# Substitutions in a minibinder against ribosomal protein uS10

A leucine ends the chain of uS10, a small ribosomal subunit protein from Desulfovibrio, and marks the tip of the β-strand along which an 84-residue minibinder was modelled. All structures and outcomes described here were computed, and none was tested by experiment.

Target sequence: MTTVSSDRIRIKLKAYDYRILDKAVAEIVDTARNTGAGVAGPIPLPTNIHKYTIQRSVHVDKKSREQFEMRIHKRLMDILEPTQQTVDALGKLSLPAGVDVEIKL

Starting binder sequence: GHHHLPLSLRIRLRFTPRTVTMIVDPDIGGRPTRRTPHFDLAEELRRRPGEDPARLMRRARRRILAMAFRIAFDFRLLKRALRQ

Computed backbone of the complex, before any changes:
Amino acid sequence: MTTVSSDRIRIKLKAYDYRILDKAVAEIVDTARNTGAGVAGPIPLPTNIHKYTIQRSVHVDKKSREQFEMRIHKRLMDILEPTQQTVDALGKLSLPAGVDVEIKL
Amino acid sequence: GHHHLPLSLRIRLRFTPRTVTMIVDPDIGGRPTRRTPHFDLAEELRRRPGEDPARLMRRARRRILAMAFRIAFDFRLLKRALRQ
């Protein structure tokens, strides 16, 4: 253990498409490592499953309600000891549409 | 002010096929006060007809991401300075 209070940037990524999610995560990880920053994770977080029932406002068939599942995949990672070079390199990434990024400090 | 106000920052980015959104939530005794950049493809194409929509969207996502990481990096420096 080298530090008690890590100097880090915590990133949570979310997407409905796990393929674009993992690609975005991989790009961030590679970029951080190539600039000399450390990386903790990425780790999967529990997938949120949101069920939606579609019901017509005028008439409801007996048991013909339709349910949709929307799965939100999540990854959590930390960039450890980022430098100015790390920040500049991360700012050049081109992440795909369909990804939500949350940076927590 | 009042007692417990943890110094923290949360930056949320949302990349849809047509928009780029950033929300900054500084937890320094209040509501989000940072300007929230937003990019709307339909608006930008009206301003610049003939541009490649995919290129515009990629550029917008890159720019907002760069801004988000810059804000995060600067906020860390601010926190360190305030503890001194």
């Amino acid at each position: 253990m080298t530090t008690v209070s890590s100097d880090r940037i915590r990133i949570k990524l979310k997407a409905y498409d796990y393929r674009i999610l993992d690609k975005a995560v991989a790009e961030i990880v590679d970029t951080a490592r190539n600039t000399g920053a450390g990386v903790a994770g990425p780790i999967p977080l529990p997938t949120n499953i949101h069920k939606y029932t579609i019901q017509r406002s005028v008439h409801v068939d007996k048991k013909s309600r339709e349910q949709f599942e929307m799965r939100i995949h999540k990854r959590l990672m930390d960039i450890l000891e980022p430098t100015q070079q790390t920040v500049d390199a991360l700012g050049k990434l081109s992440l795909p549409a369909g990804v939500d990024v949350e940076i927590k400090l | 002010g009042h007692h417990h106000l943890p110094l923290s920052l949360r930056i949320r980015l949302r990349f849809t096929p047509r928009t780029v959104t950033m929300i900054v939530d500084p937890d320094i005794g209040g509501r989000p006060t940072r300007r929230t950049p937003h990019f709307d493809l339909a608006e930008e194409l009206r301003r610049r007809p003939g541009e490649d929509p995919a290129r515009l969207m990629r550029r917008a996502r890159r720019r907002i991401l760069a801004m988000a990481f810059r804000i995060a990096f600067d906020f860390r420096l601010l926190k360190r300075a305030l503890r001194q």

The binder's first strand, from L9 to F15, paired with the target's last strand through backbone hydrogen bonds. Its second helix lay across the neighbouring surface, reaching from the target's loop around L95 to target D7. Each variant was built on the best design so far, called the baseline, and compared with it.

## 1. Binder positions 9, 61 and 69

The substitutions L9->E, R61->I and F69->V together greatly weakened predicted affinity. In the baseline, L9 had paired with and rested against target L105, R61 had hydrogen-bonded to the backbone of target L95, and F69 had lain among target I11, L90 and I103.

The variant could not be placed reliably on the target. A charge beside leucine and a smaller side chain in a hydrophobic patch were both plausible liabilities, but their effects could not be separated. The starting design remained the baseline.

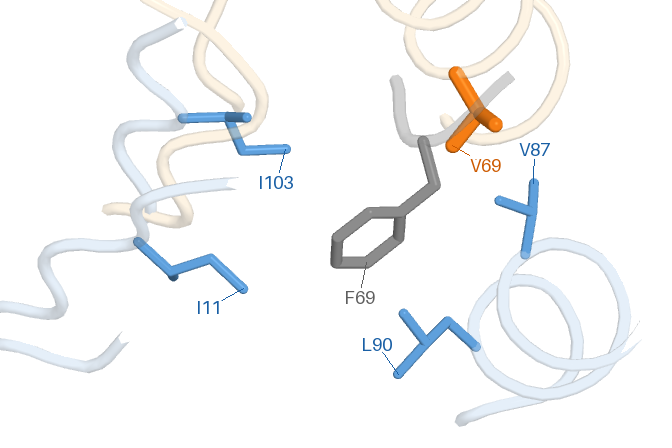
F69->V near target I11, V87, L90 and I103, with the variant laid onto the earlier pose; in close-ups the old side chain is gray, the new one orange and the target's residues blue. Each close-up shows one of several predicted models, with close polar atoms joined by dashes; the text follows the consensus of the predictions, so the two can differ.

## 2. Binder position 72

A72->Q produced a large decrease in predicted binding. The alanine, in the second helix, had fitted against target I9 and L105. Glutamine instead met target I103 and K104 and hydrogen-bonded to the I103 backbone, while binder L9 lost its pairing and packing with target L105.

The longer, polar side chain probably pushed apart the end of the strand pair, a cost its new hydrogen bond did not repay. The substitution was dropped.

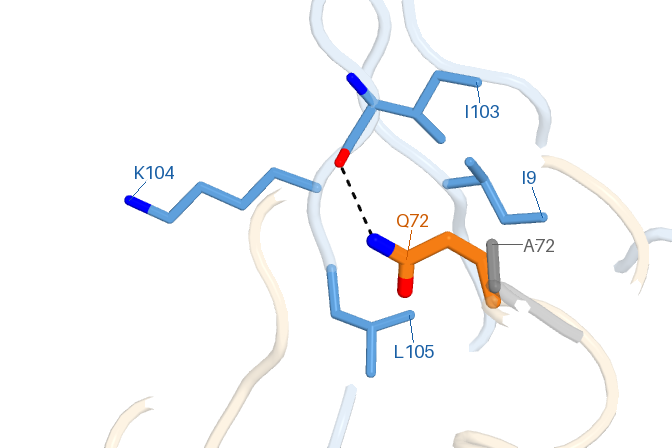
A72->Q with target I9, I103, K104 and L105.

## 3. Binder position 67

M67->L had essentially no predicted effect. Neither side chain at this helical position made lasting contact with the target, so a similar hydrophobic residue presumably mattered little. Elsewhere, binder R61 gained contact with target A97 and binder R70 lost its hydrogen bond to target Q84. The baseline stood.

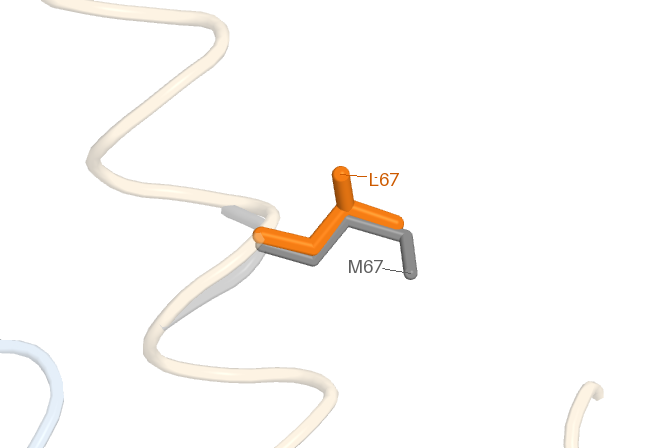
M67->L, with no target residue close enough to be drawn.

## 4. Binder position 73

F73->Y left predicted affinity about as it was. Both rings lay against target T83, Q84 and V87, at the start of a target helix, and tyrosine added a hydrogen bond to the Q84 backbone. That bond may only have compensated for the hydroxyl's lost interactions with water. The variant was not adopted.

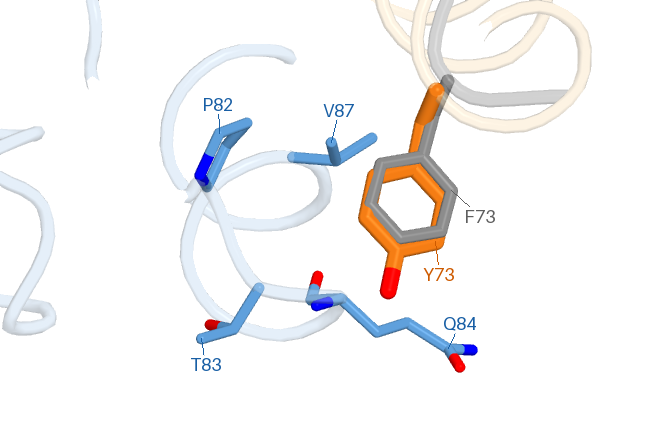
F73->Y with target P82, T83, Q84 and V87.

## 5. Binder positions 8, 62 and 73

With S8->A, R62->Q and F73->Y, predicted binding increased. Position 8, in the first strand, only grazed target L105 before and after. Glutamine 62 kept the arginine's contact with target K92, and Y73 again bonded to the backbone of target Q84.

Removing a positive charge beside a lysine may have relieved repulsion. Tyrosine alone had been neutral, which pointed to the other substitutions or to the combination, without singling out one. All three entered the baseline.

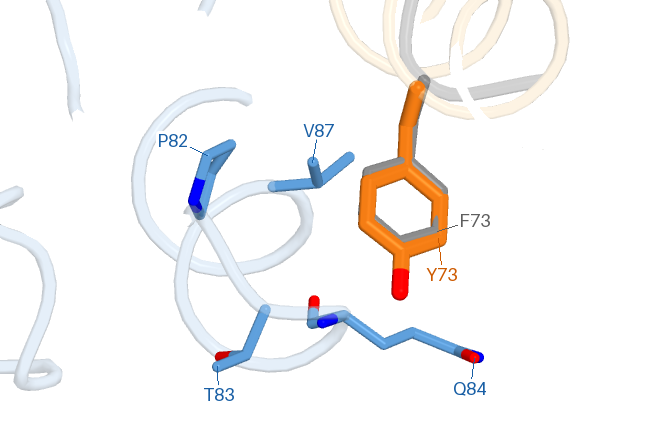
F73->Y with target P82, T83, Q84 and V87.

## 6. Binder positions 58, 65 and 66

R58->L, L65->I and A66->K, all in the second helix, were predicted to be strongly unfavorable. Position 58 remained at the fringe, near target S94. L65 had touched target L93 and L95, whereas isoleucine reached only L95. Lysine took the alanine's place against target G91, and binder F15 lost its backbone bond to target V99.

A target glycine lets a helix approach closely, so lysine may have crowded the site, while β-branched isoleucine may have fitted less well than leucine. Neither explanation was isolated, and the variant was discarded.

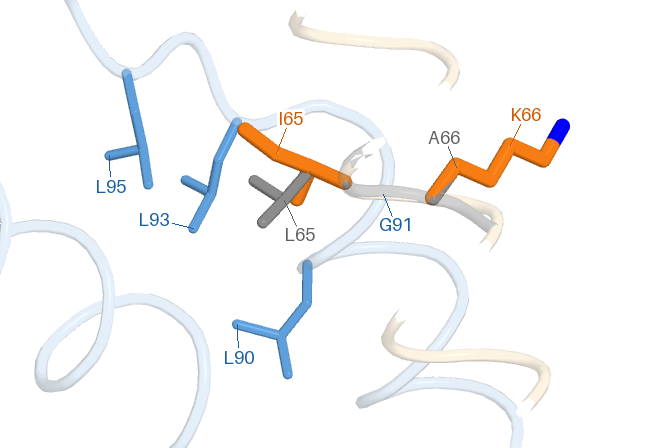
L65->I and A66->K with target L90, G91, L93 and L95.

## 7. Binder positions 10, 27 and 76

R10->Q, D27->L and R76->K left predicted affinity nearly unchanged. Glutamine 10, in the first strand, kept contact with target E102, added a hydrogen bond to it and reached target K104. Leucine 27, in the second strand, also met K104, where aspartate had made no lasting contact.

Lysine 76 still touched target D7 and L105 and bonded to the backbone of target R8, but lost the arginine's salt bridge to D7 and its packing with target I9 and P82. Gains and losses may have cancelled. None of the substitutions was kept.

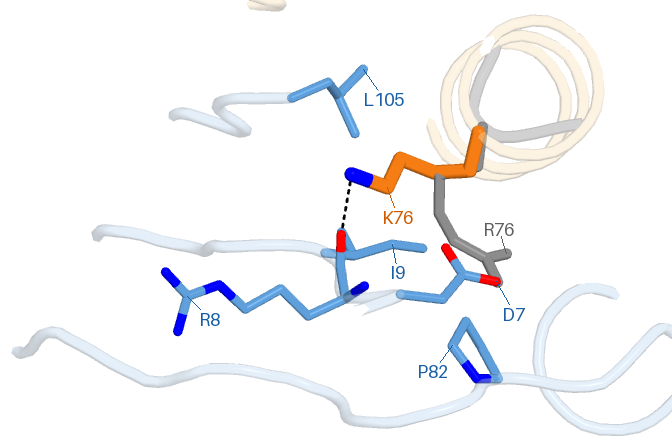
R76->K with target D7, R8, I9, P82 and L105.

## 8. Binder position 61

R61->V lowered predicted binding. Arginine had extended from the helix to bond with the backbone of target L95 and lie against target P96 and A97. Valine merely brushed target L93, S94 and L95, although binder P17 gained contact with A97.

Valine was probably too short to cover this loop, and its branched side chain is also poorly suited to helices. Arginine was retained.

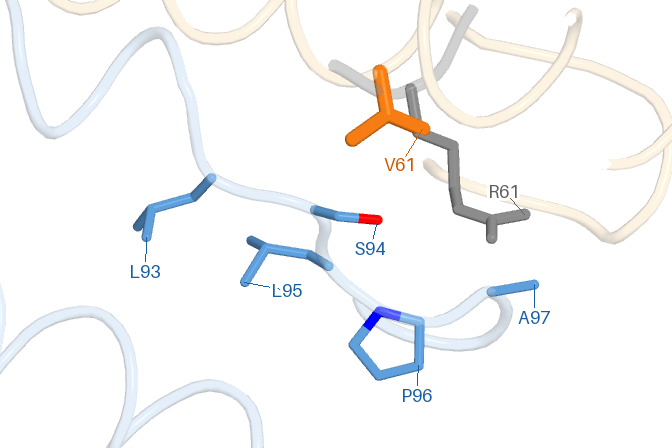
R61->V with target L93, S94, L95, P96 and A97.

## 9. Binder position 37

P37->Y was predicted to be favorable. Neither residue, in the binder's third strand, had a lasting contact with the target. Binder A72 even lost its contact with target L105, and binder R76 its salt bridge to target D7.

The contacts therefore did not explain the gain. Proline lacks a backbone NH and fits poorly in most strands, so replacing it may have steadied the binder's own sheet. Y37 joined the baseline.

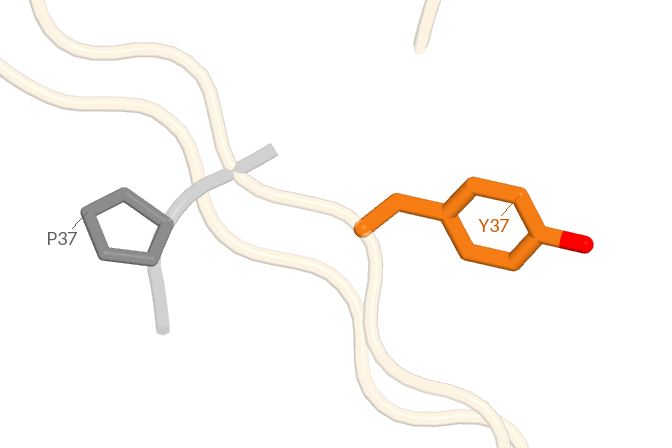
P37->Y, with the old binder laid onto the new pose and no target residue close enough to be drawn.

## 10. Binder positions 16, 23 and 73

T16->G, I23->V and Y73->F together left predicted affinity much the same. Loop position 16 stayed at the edge of target A97, and position 23, in the second strand, remained out of steady contact. Phenylalanine 73 covered target P82, T83, Q84 and V87 just as tyrosine had, again suggesting that the ring mattered more than the hydroxyl. The baseline was unchanged.

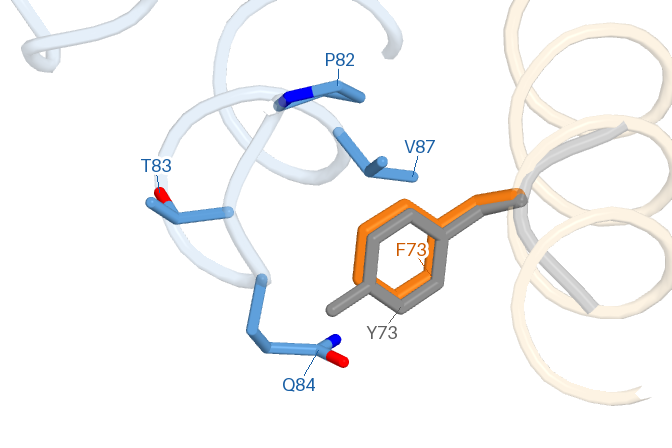
Y73->F with target P82, T83, Q84 and V87.

## 11. Binder position 15

F15->Y caused a decrease in predicted binding. At the end of the first strand, phenylalanine had rested on target L95 and formed backbone bonds with target G98 and V99. Tyrosine only skimmed the target from L95 to D100, and a new salt bridge between binder R80 and target D7 did not make up the loss.

Unlike position 73, this site apparently could not accommodate a hydroxyl without disturbing both ring and backbone. Phenylalanine stayed.

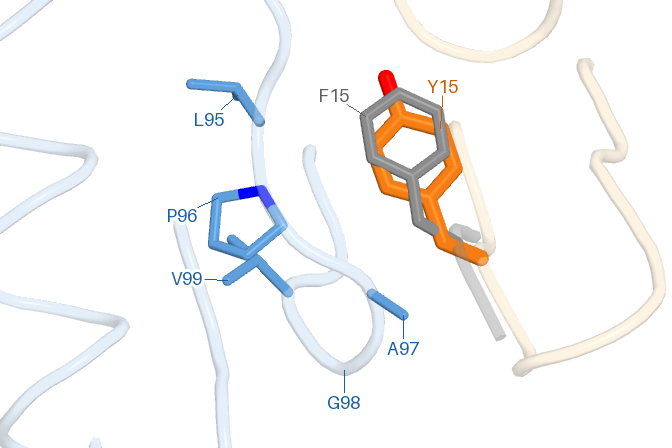
F15->Y with target L95, P96, A97, G98 and V99.

## 12. Binder position 17

P17->E had no appreciable predicted effect. Glutamate made fuller contact with target A97 than proline had, but alanine offered no partner for its charge, and this loop position was probably too peripheral to matter. The substitution was not carried forward.

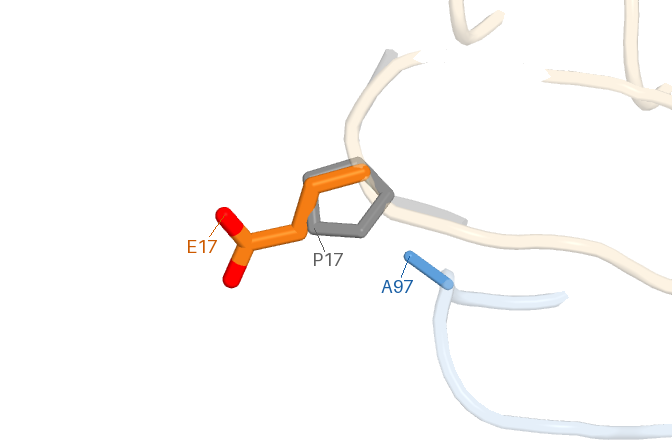
P17->E with target A97.

## 13. Binder position 13

L13->I left predicted affinity roughly where it was. Isoleucine, well suited to a strand, preserved both the backbone bond and the packing with target V101. Binder R61 lost its bond to target L95, and binder Y73 its packing on target Q84, without evident penalty. The baseline kept leucine.

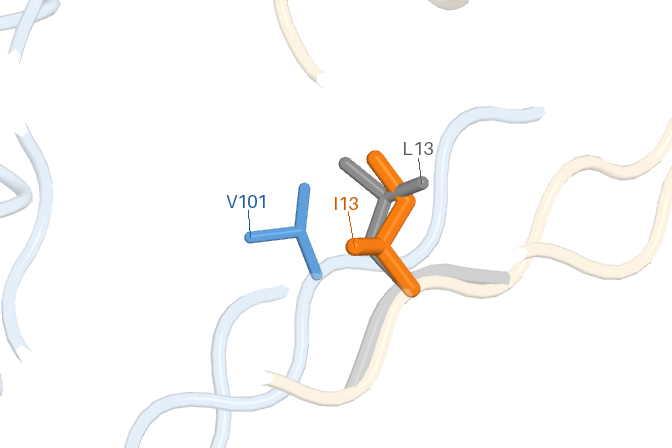
L13->I with target V101.

## 14. Binder positions 13, 16 and 76

L13->I, T16->A and R76->M increased predicted binding. I13 kept the backbone bond to target V101, while side-chain contact with V101 passed to binder F15. Position 16 still only grazed target A97. R76, which in this baseline formed a salt bridge with target E81 and touched target P82, gave way to a methionine lying against target D7, P82 and L105. Binder R80 and R83 gained salt bridges to D7, and binder R61 lost its bond to target L95.

Methionine may have suited the nonpolar surface while the arginines farther along supplied the charge. Isoleucine alone had been neutral, but the gain could not be assigned to one substitution. All three were adopted.

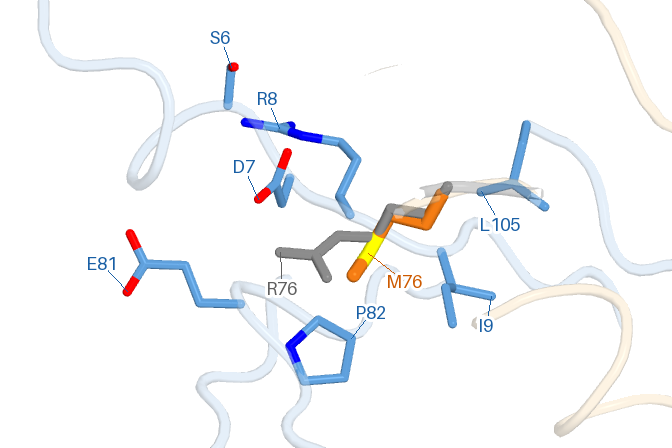
R76->M with target S6, D7, R8, I9, E81, P82 and L105.

## 15. Binder position 58

R58->K was predicted to be neutral. Lysine settled against target S94, which arginine had only brushed. The exchange preserved a long, positive side chain at the rim of the interface, which probably explained the indifference. The baseline was retained.

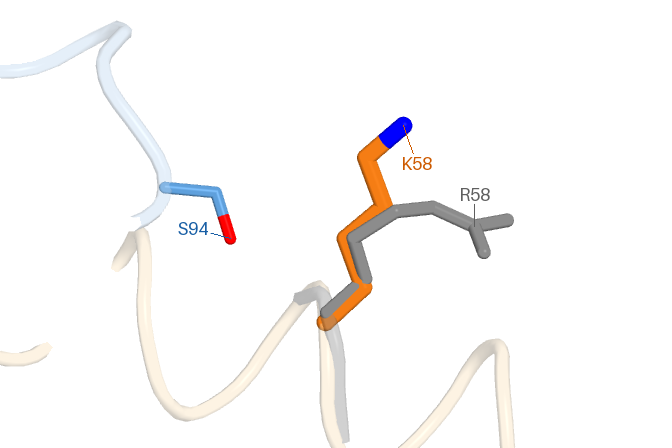
R58->K with target S94.

## 16. Binder positions 66, 68 and 70

A66->D, A68->E and R70->H sharply weakened predicted affinity. In the baseline, A66 had sat against target G91, A68 had been near target I103, and R70 had formed a hydrogen bond with target Q84 and a salt bridge with target D88.

No dependable model of the complex emerged. Carboxylates may have been costly to bury where alanines had fitted, and histidine, shorter and mostly uncharged, was unlikely to replace the salt bridge. The individual contributions remained unknown, and the variant was discarded.

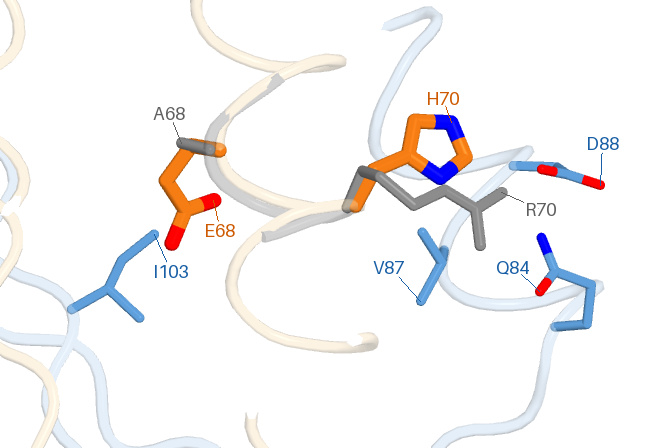
A68->E and R70->H near target Q84, V87, D88 and I103, with the variant laid onto the earlier pose.

## The resulting design

Variant 14 was the best overall, carrying S8->A, L13->I, T16->A, P37->Y, R62->Q, F73->Y and R76->M. Its interface was modelled with confidence, and its predicted binding was far better than that of the starting design.

Final binder sequence: GHHHLPLALRIRIRFAPRTVTMIVDPDIGGRPTRRTYHFDLAEELRRRPGEDPARLMRRARQRILAMAFRIAYDFMLLKRALRQ

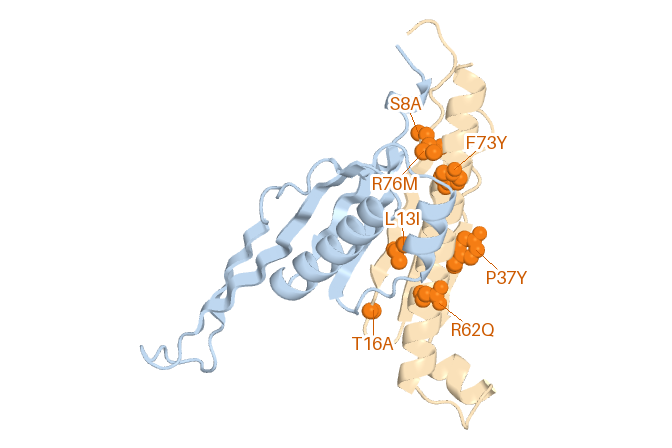
The final complex, with the target pale blue, the binder pale orange and side chains that differ from the start shown as orange spheres.

## What the target wants from a binder

The predictions favored an intact strand pair, with binder positions 9, 11, 13 and 15 bonded to the target backbone between G98 and L105. Position 13 accepted leucine or isoleucine, whereas position 15 preferred phenylalanine to tyrosine.

On the helix, they favored a small residue at 72, either phenylalanine or tyrosine at 73, and arginine over valine at 61. The best design also kept L65 against target L93 and L95, A66 against target G91, and F69 among target I11, L90 and I103, although these were only ever changed in groups.

Around this hydrophobic core, the favored design placed binder R14 by target D100, R70 by target D88, and R80 and R83 by target D7, with uncharged Q62 beside target K92 and M76 against target P82 and L105. Away from the interface, tyrosine was preferred to proline at 37.

The predictions argued against adding bulk or charge where the helix approached the target closely, and against gaining a side-chain hydrogen bond at the expense of strand pairing. Extra contacts at the rim, at positions 17 and 58, brought no clear predicted benefit.